# Side-Chain Replacements in an Antibody Fv Against PqqD

The target is the pyrroloquinoline quinone biosynthesis peptide chaperone PqqD from a Deltaproteobacteria bacterium.

Target sequence: MIPATGKPSLAPKARLRFDRISGGDMLLYPERGLALNGTAASILKLCDGDRTVEGIVGELHREYLDRTDDDVRHEVSEFLEDLLKRGLLRVLG

Starting Fv, with heavy (HC) and light (LC) chains each numbered sequentially: VH: QVQLVQSGAEVKKPGASVKLSCKASGYSLRHSLINWVRQAPGQGLEWIGRIDLESGDTSYAQKFQGRATLTADESTSTAYMELSSLRSEDTAVYFCARSSALTSDPYFDYWGQGTLVTVSS VL: DIQMTQSPSSLSASVGDRVTITCRASQSIDYDLNWYQQKPGKAPKLLIYAADYLQSGVPSRFSGSGSGTDFTLTISSLQPEDFATYYCQQDYDDVFTFGQGTKVEIK

Structure prediction before any mutation:
Amino acid sequence: MIPATGKPSLAPKARLRFDRISGGDMLLYPERGLALNGTAASILKLCDGDRTVEGIVGELHREYLDRTDDDVRHEVSEFLEDLLKRGLLRVLG
Amino acid sequence: QVQLVQSGAEVKKPGASVKLSCKASGYSLRHSLINWVRQAPGQGLEWIGRIDLESGDTSYAQKFQGRATLTADESTSTAYMELSSLRSEDTAVYFCARSSALTSDPYFDYWGQGTLVTVSS
Amino acid sequence: DIQMTQSPSSLSASVGDRVTITCRASQSIDYDLNWYQQKPGKAPKLLIYAADYLQSGVPSRFSGSGSGTDFTLTISSLQPEDFATYYCQQDYDDVFTFGQGTKVEIK
């Protein structure tokens, strides 16, 4: 469980890349790739090691005003937990 | 937490159709696929198809193409499956299962309780 | 549609045994293979995703391995609660097929 005060960033083996052919973002790591939708890519672009999870949720909520803060938090947490389990994310703080 | 609540048991005659529902409750998960999987008595799991709740895009197993129709109502977070031209071998428990559409890895992390459909003369 | 073939169809084992179940795909599916556990009268439960990642809340005695066409689910020390049927399932393409299942019975 990633705390709201945690400061996520990509693991050193992982890189976010925009793929001009598909028109979408990819999370690349050795031997594997994971295609991302626009929301997932936006979340990862905010994972800079300085922003907290709470801060990331707040920034994304401005893009999804038709959703509650709790809905945005759940999606962010679900996504970040999955990446943490894959070893593609690290959390400072 | 996401919970998937399915409609109640159905008894149908051969040749009829059935329409089942699967409502996601708890958090509103905008980026979801709803998968439909059936299991005949004493048999294994058989994937039928899936629908993207946001876009309405669908995909079906070849066996069900033309007989199964998946629809969704994003505003109520409800997916529907209609199966036509029912036969006795369609007797099964029908599950819905959620996967995330955020990435290209759509494993089924939440499952409904299942709906029994019995097809008999 | 991609065919998934599990082996064995059933097995019996004692508490504490190491159990291995295999799954073969009819074409390469890279790492896009999931494992589910199902107990009688219940919905399936995700155990392993993307060949070898353990789902939250799943005991560490479960592990997955493989890539391409050949995949393995291992239970390192079988427990009484592991009596169930196990299914592999691919999500490589848009048609998410299951294997036929492997029933594990505890002696």

Every structure and binding outcome here is a prediction, and none has been measured.

## HC Ser100→Asp

Once HC Ser100→Asp is made, the predicted interaction with the target is severely undermined. The serine, in CDR-H3, only grazes target Glu78, and the variant has no reliable pose. Repulsion between neighboring carboxylates is a plausible cause. The starting Fv remains the working design.

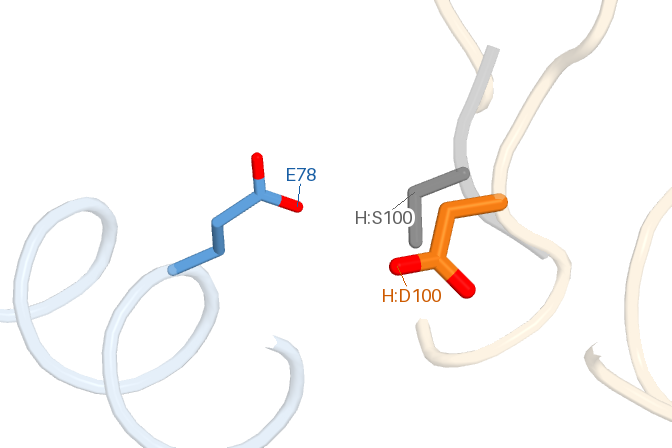
HC Ser100→Asp beside target Glu78, with the old side chain gray, the new one orange and target residues blue. In every panel, a dashed line is a polar contact in that particular model; only those that persist from model to model count as bonds in the text.

## LC Ala50→Trp/Gln55→Tyr

In the presence of LC Ala50→Trp/Gln55→Tyr, predicted binding appears greatly diminished. In CDR-L2, the Ala50 backbone hydrogen-bonds to target Arg32, while Gln55 brushes target Lys85. The variant cannot be placed with confidence. Either ring might crowd the interface, and both are discarded.

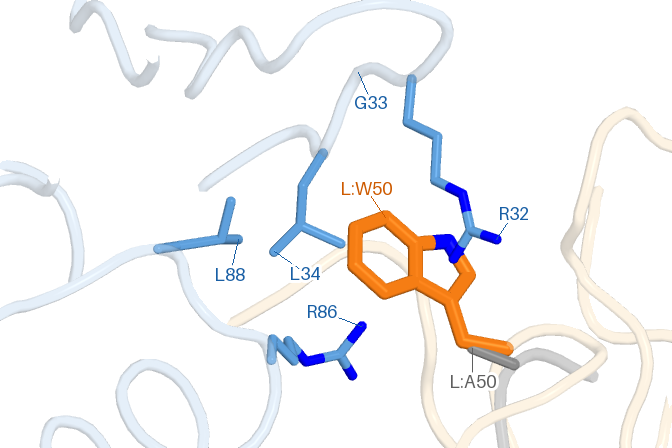
LC Ala50→Trp with target Arg32, Leu34 and Arg86.

## HC Leu102→Val/Ser104→Arg

The model suggests that HC Leu102→Val/Ser104→Arg leaves affinity far lower than before. These CDR-H3 residues pair backbone to backbone with target Asn37 and Ala35, respectively, and the leucine nestles against target Thr39, Ala40 and Phe79. No dependable pose survives. Valine's shorter reach or arginine's bulk could spoil this close fit, and neither is kept.

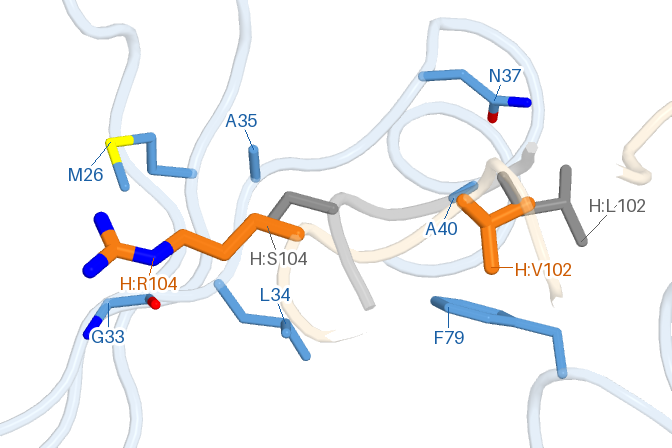
HC Leu102→Val/Ser104→Arg with target Ala35, Asn37, Ala40 and Phe79.

## HC Tyr27→Ala/Ala101→Ser

Predicted binding after HC Tyr27→Ala/Ala101→Ser is about the same. Tyr27 in CDR-H1 rests on target Asp70 and His74, whereas alanine reaches only His74. At HC position 101, a glancing contact with target Asn37 becomes a backbone hydrogen bond. The changes may offset each other, or both may matter little. The working design is unchanged.

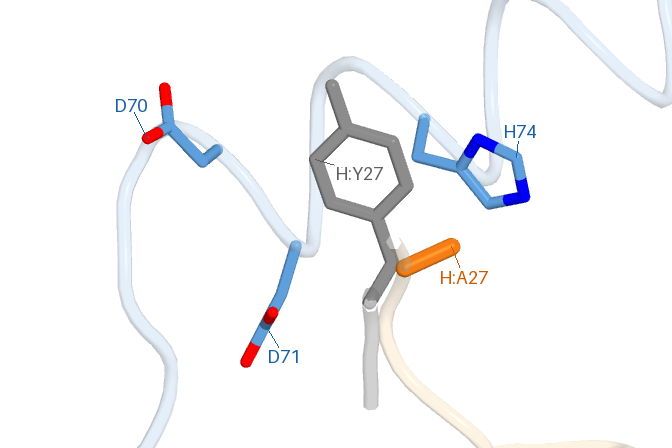
HC Tyr27→Ala with target Asp70, Asp71 and His74.

## HC Arg98→Asn/Asp109→Tyr

HC Arg98→Asn/Asp109→Tyr may render the binder less potent, according to the model. Tyrosine removes an acid near target Glu78, and HC Tyr110 gains a hydrogen bond to that glutamate. However, the Arg98 salt bridge to Glu78 disappears, as does the bond from HC His31 to target Asn37. These losses probably outweigh the gains, and the pair is set aside.

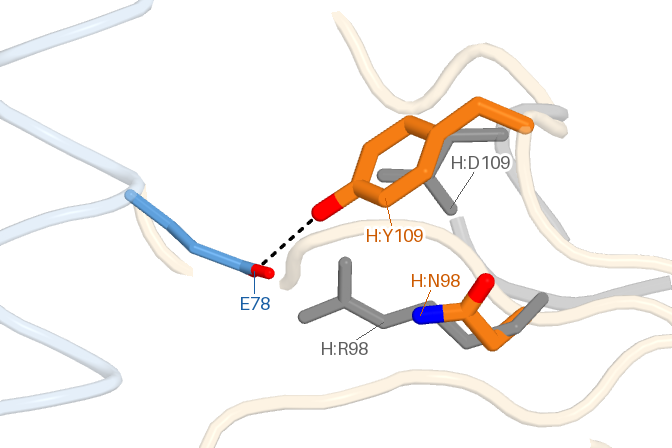
HC Arg98→Asn/Asp109→Tyr with target Glu78.

## HC His31→Asn

Once HC His31→Asn is made, the predicted interaction is strengthened. Asparagine keeps this CDR-H1 position's hydrogen bonds to target Asn37 and Thr39 and adds one to target Glu75, against which HC Leu102 now also packs. A compact amide, both donor and acceptor, seems to suit this polar cluster better than imidazole. The variant becomes the working design.

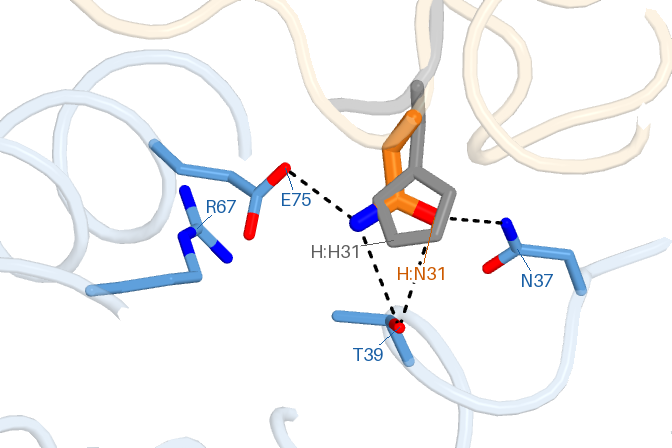
HC His31→Asn with target Asn37, Thr39 and Glu75.

## HC Asp105→Tyr

In the presence of HC Asp105→Tyr, predicted binding appears sharply diminished. The CDR-H3 aspartate forms a salt bridge with target Arg86. Tyrosine lies against Arg86 and target Leu34 but supplies no charge, while HC Leu102 and Ser104 lose packing on target Glu75 and Ala35. A ring seems a poor substitute for the ion pair, and aspartate stays.

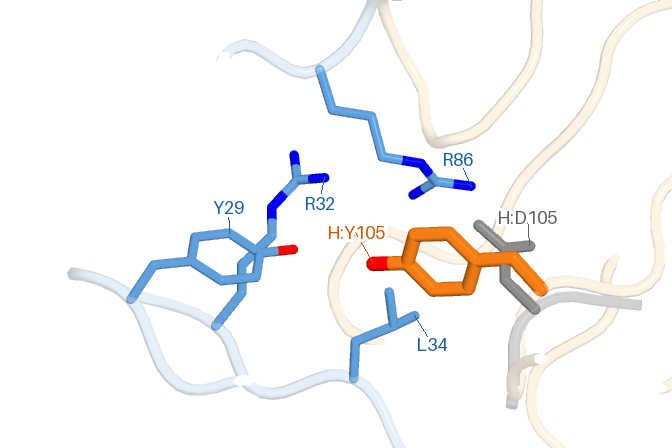
HC Asp105→Tyr with target Leu34 and Arg86.

## HC Arg30→Thr/Phe108→Leu

The model suggests that HC Arg30→Thr/Phe108→Leu leaves affinity higher than before. Arg30 in CDR-H1 sits against target Arg67, and threonine keeps that contact without the like charge. Neither residue at HC position 108 steadily touches the target, though LC Tyr49 gains packing on target Asp82. Relief of repulsion is plausible, but an indirect effect of leucine cannot be excluded. Both enter the working design.

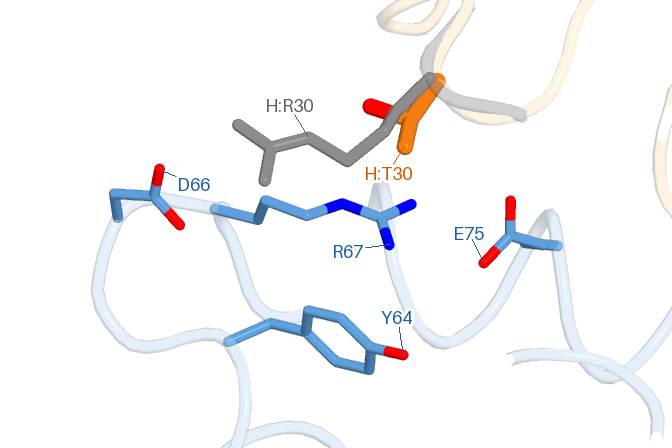
HC Arg30→Thr with target Tyr64, Arg67 and Glu75.

## LC Asp52→Asn

Predicted binding after LC Asp52→Asn is essentially the same. The CDR-L2 salt bridge to target Arg32 becomes a hydrogen bond, and HC Ser28 loses packing on target Asp71. A neutral acceptor appears adequate in this setting, but the working design keeps aspartate.

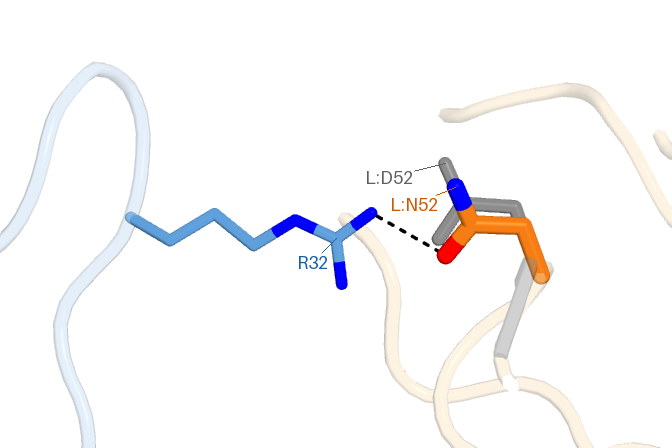
LC Asp52→Asn with target Arg32.

## LC Tyr31→Asp

LC Tyr31→Asp is predicted to render the binder far less potent. The CDR-L1 tyrosine lies against target Arg32, and no trustworthy pose emerges without it. Although an acid might seem a natural partner for arginine, it lacks the ring's broad surface and may be repelled by target Glu31. Tyrosine is retained.

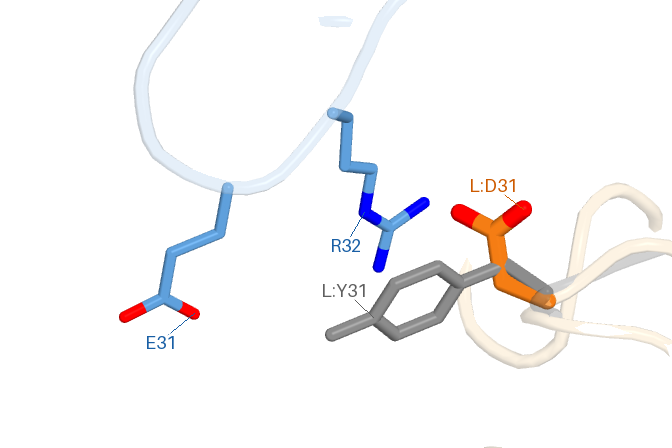
LC Tyr31→Asp, overlaid on the earlier design's pose, with target Glu31 and Arg32.

## HC Arg98→His/LC Tyr53→Glu

Once HC Arg98→His/LC Tyr53→Glu is made, the modelled interaction is badly undermined. Arg98 supplies the salt bridge to target Glu78, and Tyr53 in CDR-L2 packs against target Arg32 and Arg86. The variant's placement is uncertain. Histidine is shorter and usually neutral, and glutamate has no aromatic face, so either could be responsible. Neither is adopted.

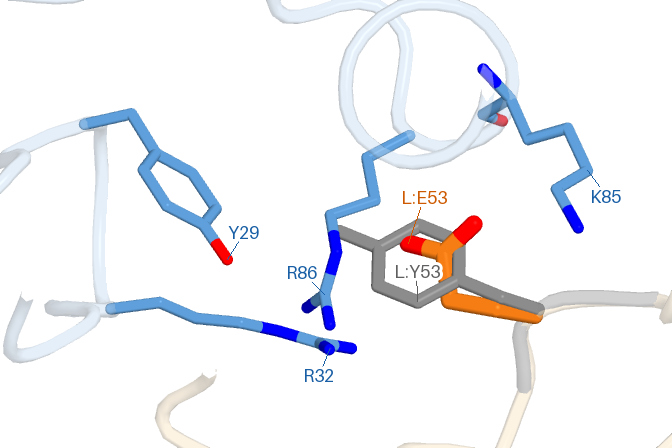
LC Tyr53→Glu, overlaid on the earlier design's pose, with target Arg32 and Arg86.

## LC Tyr49→Gln

In the presence of LC Tyr49→Gln, predicted binding appears much diminished. Glutamine preserves this framework position's hydrogen bond to target Asp82 but loses the packing on Asp82 and target Arg86. LC Ala50, Asp52 and Tyr53 all lose their contacts with target Arg32, although HC Tyr110 gains a bond to target Glu78. The ring may brace the adjoining loop, and it stays.

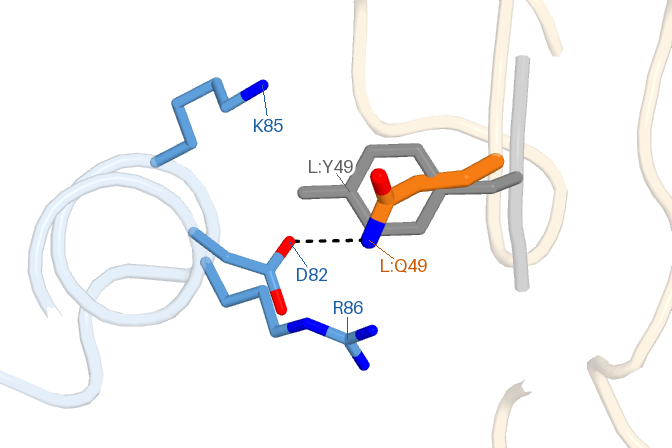
LC Tyr49→Gln with target Asp82, Lys85 and Arg86.

## LC Ala50→Ser/Tyr53→Arg

The model suggests that LC Ala50→Ser/Tyr53→Arg leaves affinity far lower than before, with no convincing pose. Both original residues engage target Arg32, and Tyr53 also touches target Arg86. Losing the ring and placing a cation among arginines could explain the result, though serine's share is unknown. The pair is dropped.

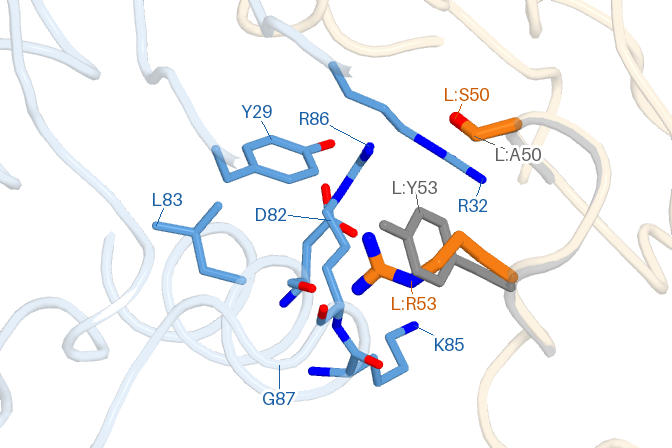
LC Ala50→Ser/Tyr53→Arg, overlaid on the earlier design's pose, with target Arg32, Lys85 and Arg86.

## HC Leu33→Tyr/Asp105→Glu

Predicted binding after HC Leu33→Tyr/Asp105→Glu is stronger. Position 33 makes no steady target contact either way, and glutamate keeps the Arg86 salt bridge and Leu34 packing with the target. HC Thr30 and Tyr110 gain hydrogen bonds to target Glu75 and Glu78, and HC Asn31 gains packing on target Thr39, while HC Ser28, HC Thr103 and LC Tyr49 lose some packing. The interface may be resettling, but neither replacement can be credited alone. Both join the working design.

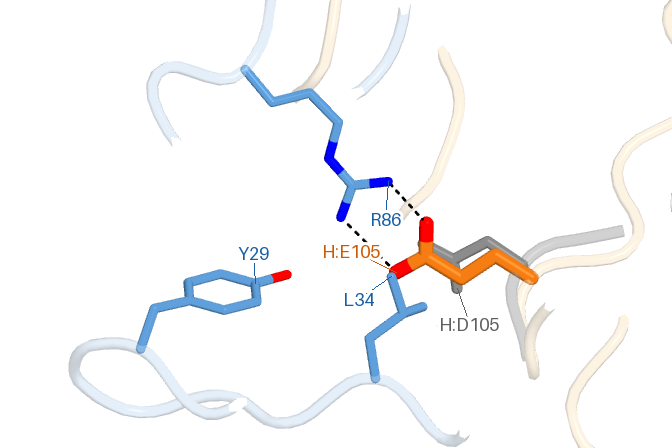
HC Asp105→Glu with target Tyr29, Leu34 and Arg86.

## HC Ser104→Asn/Asp109→Asn

HC Ser104→Asn/Asp109→Asn may render the binder less potent, by the model's estimate. Asn104 keeps serine's hydrogen bonds and packing with target Ala35. Asn109 bonds to target Glu78, where aspartate makes no steady contact, and LC Tyr49 regains packing on target Asp82. These contacts do not explain the decline, and the pair is not kept.

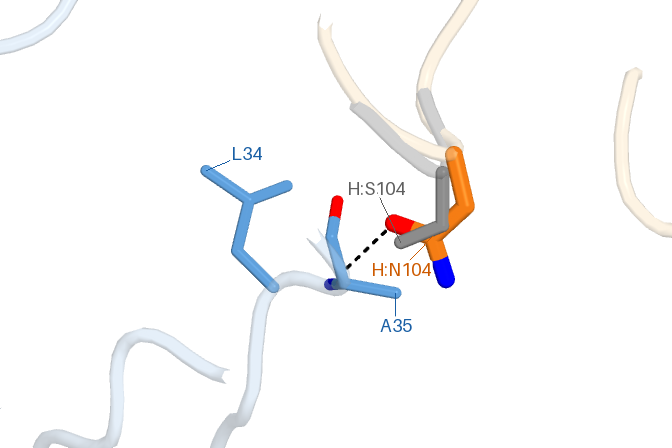
HC Ser104→Asn with target Leu34 and Ala35.

## HC Ser104→Asn/LC Asp52→Asn

Once HC Ser104→Asn/LC Asp52→Asn is made, the predicted interaction is weakened. The contacts with target Ala35 persist, and LC Tyr49 again packs on target Asp82. This time, however, LC Asn52 only skims target Arg32. Losing the salt bridge without a compensating hydrogen bond may be the cost. The working design stands.

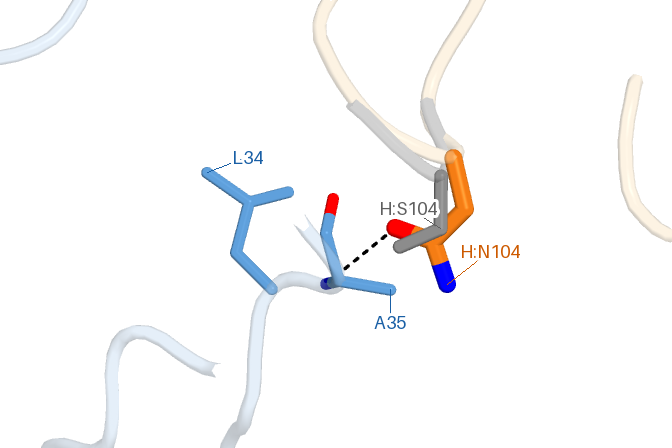
HC Ser104→Asn with target Leu34 and Ala35.

## HC Ser99→Ala

In the presence of HC Ser99→Ala, predicted binding appears greatly diminished. Neither side chain steadily touches the target. Yet HC Ala101 loses its backbone bond to target Asn37, and HC Tyr27 and Asn31 lose packing on target Asp70 and Thr39. The hydroxyl may help shape CDR-H3 from within, and serine is retained.

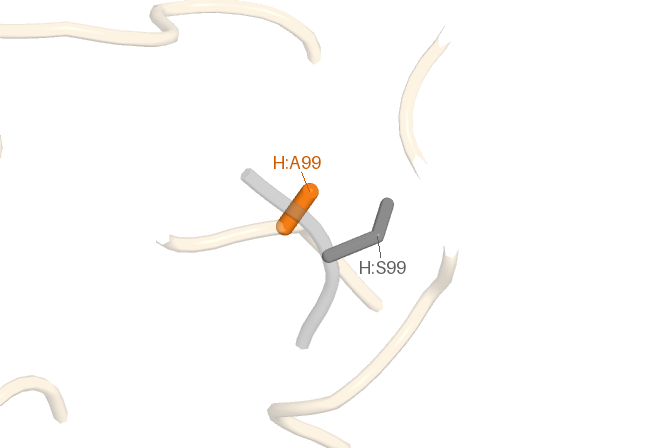
HC Ser99→Ala, with no target residue near enough to be drawn.

## HC Ser104→Asn

The model suggests that HC Ser104→Asn alone leaves affinity about where it was. The contacts with target Ala35 are preserved, consistent with a largely backbone-mediated grip. The declines in the paired steps therefore probably arise from the accompanying replacements or the combinations. Serine stays.

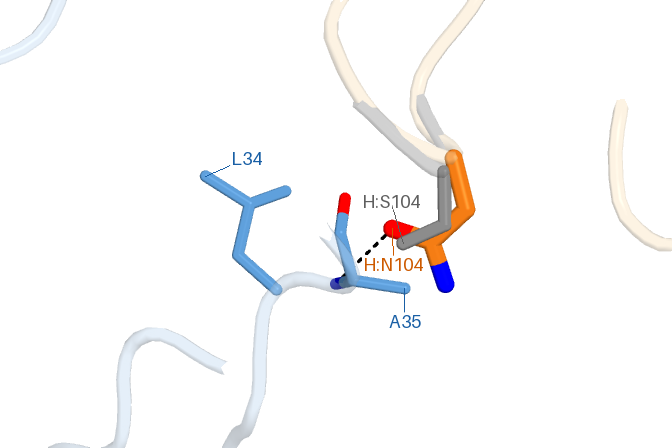
HC Ser104→Asn with target Leu34 and Ala35.

## The Resulting Design

The best design carries HC Arg30→Thr/His31→Asn/Leu33→Tyr/Asp105→Glu/Phe108→Leu. It is predicted to bind far better than the starting Fv, with a confidently modelled interface.

Its sequence is: VH: QVQLVQSGAEVKKPGASVKLSCKASGYSLTNSYINWVRQAPGQGLEWIGRIDLESGDTSYAQKFQGRATLTADESTSTAYMELSSLRSEDTAVYFCARSSALTSEPYLDYWGQGTLVTVSS VL: DIQMTQSPSSLSASVGDRVTITCRASQSIDYDLNWYQQKPGKAPKLLIYAADYLQSGVPSRFSGSGSGTDFTLTISSLQPEDFATYYCQQDYDDVFTFGQGTKVEIK

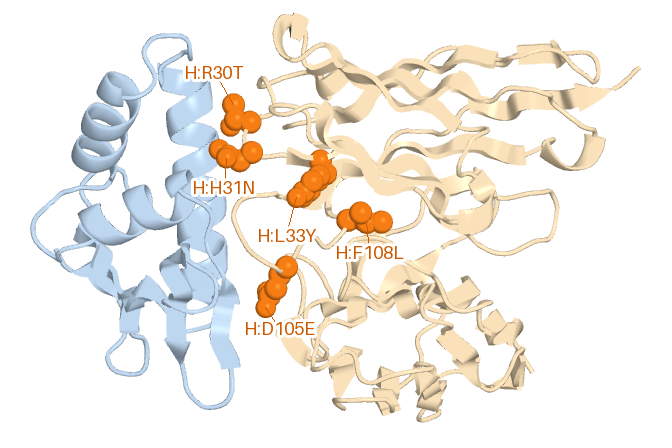
The whole complex, with the target pale blue, the binder pale orange and side chains that differ from the start as orange spheres.

## What the Target Asks of a Binder

The predictions favor a CDR-H3 whose backbone pairs with target Ala35 and Asn37, with HC Leu102 against target Phe79 and serine or asparagine at HC 104. HC Ser99 appears to support this arrangement indirectly. On either side, they favor complementary charges: HC Arg98 for target Glu78, and an acid at HC 105 for target Arg86. In CDR-H1, compact neutral polar residues fare best, with HC Asn31 addressing target Asn37, Thr39 and Glu75, and HC Thr30 beside target Arg67.

Around target Arg32 and Arg86, the predictions favor tyrosines at LC 31, 49 and 53, although the evidence for position 53 comes only from paired replacements. LC Ala50 and Asp52 complete the contact with Arg32, and the acid's charge is dispensable in one setting only.

The predictions disfavor an acid at HC 100, exchanging these LC rings for polar or charged side chains and, less conclusively, bulk at LC 50 or cations beside target arginines. An added hydrogen bond does not by itself ensure better predicted binding.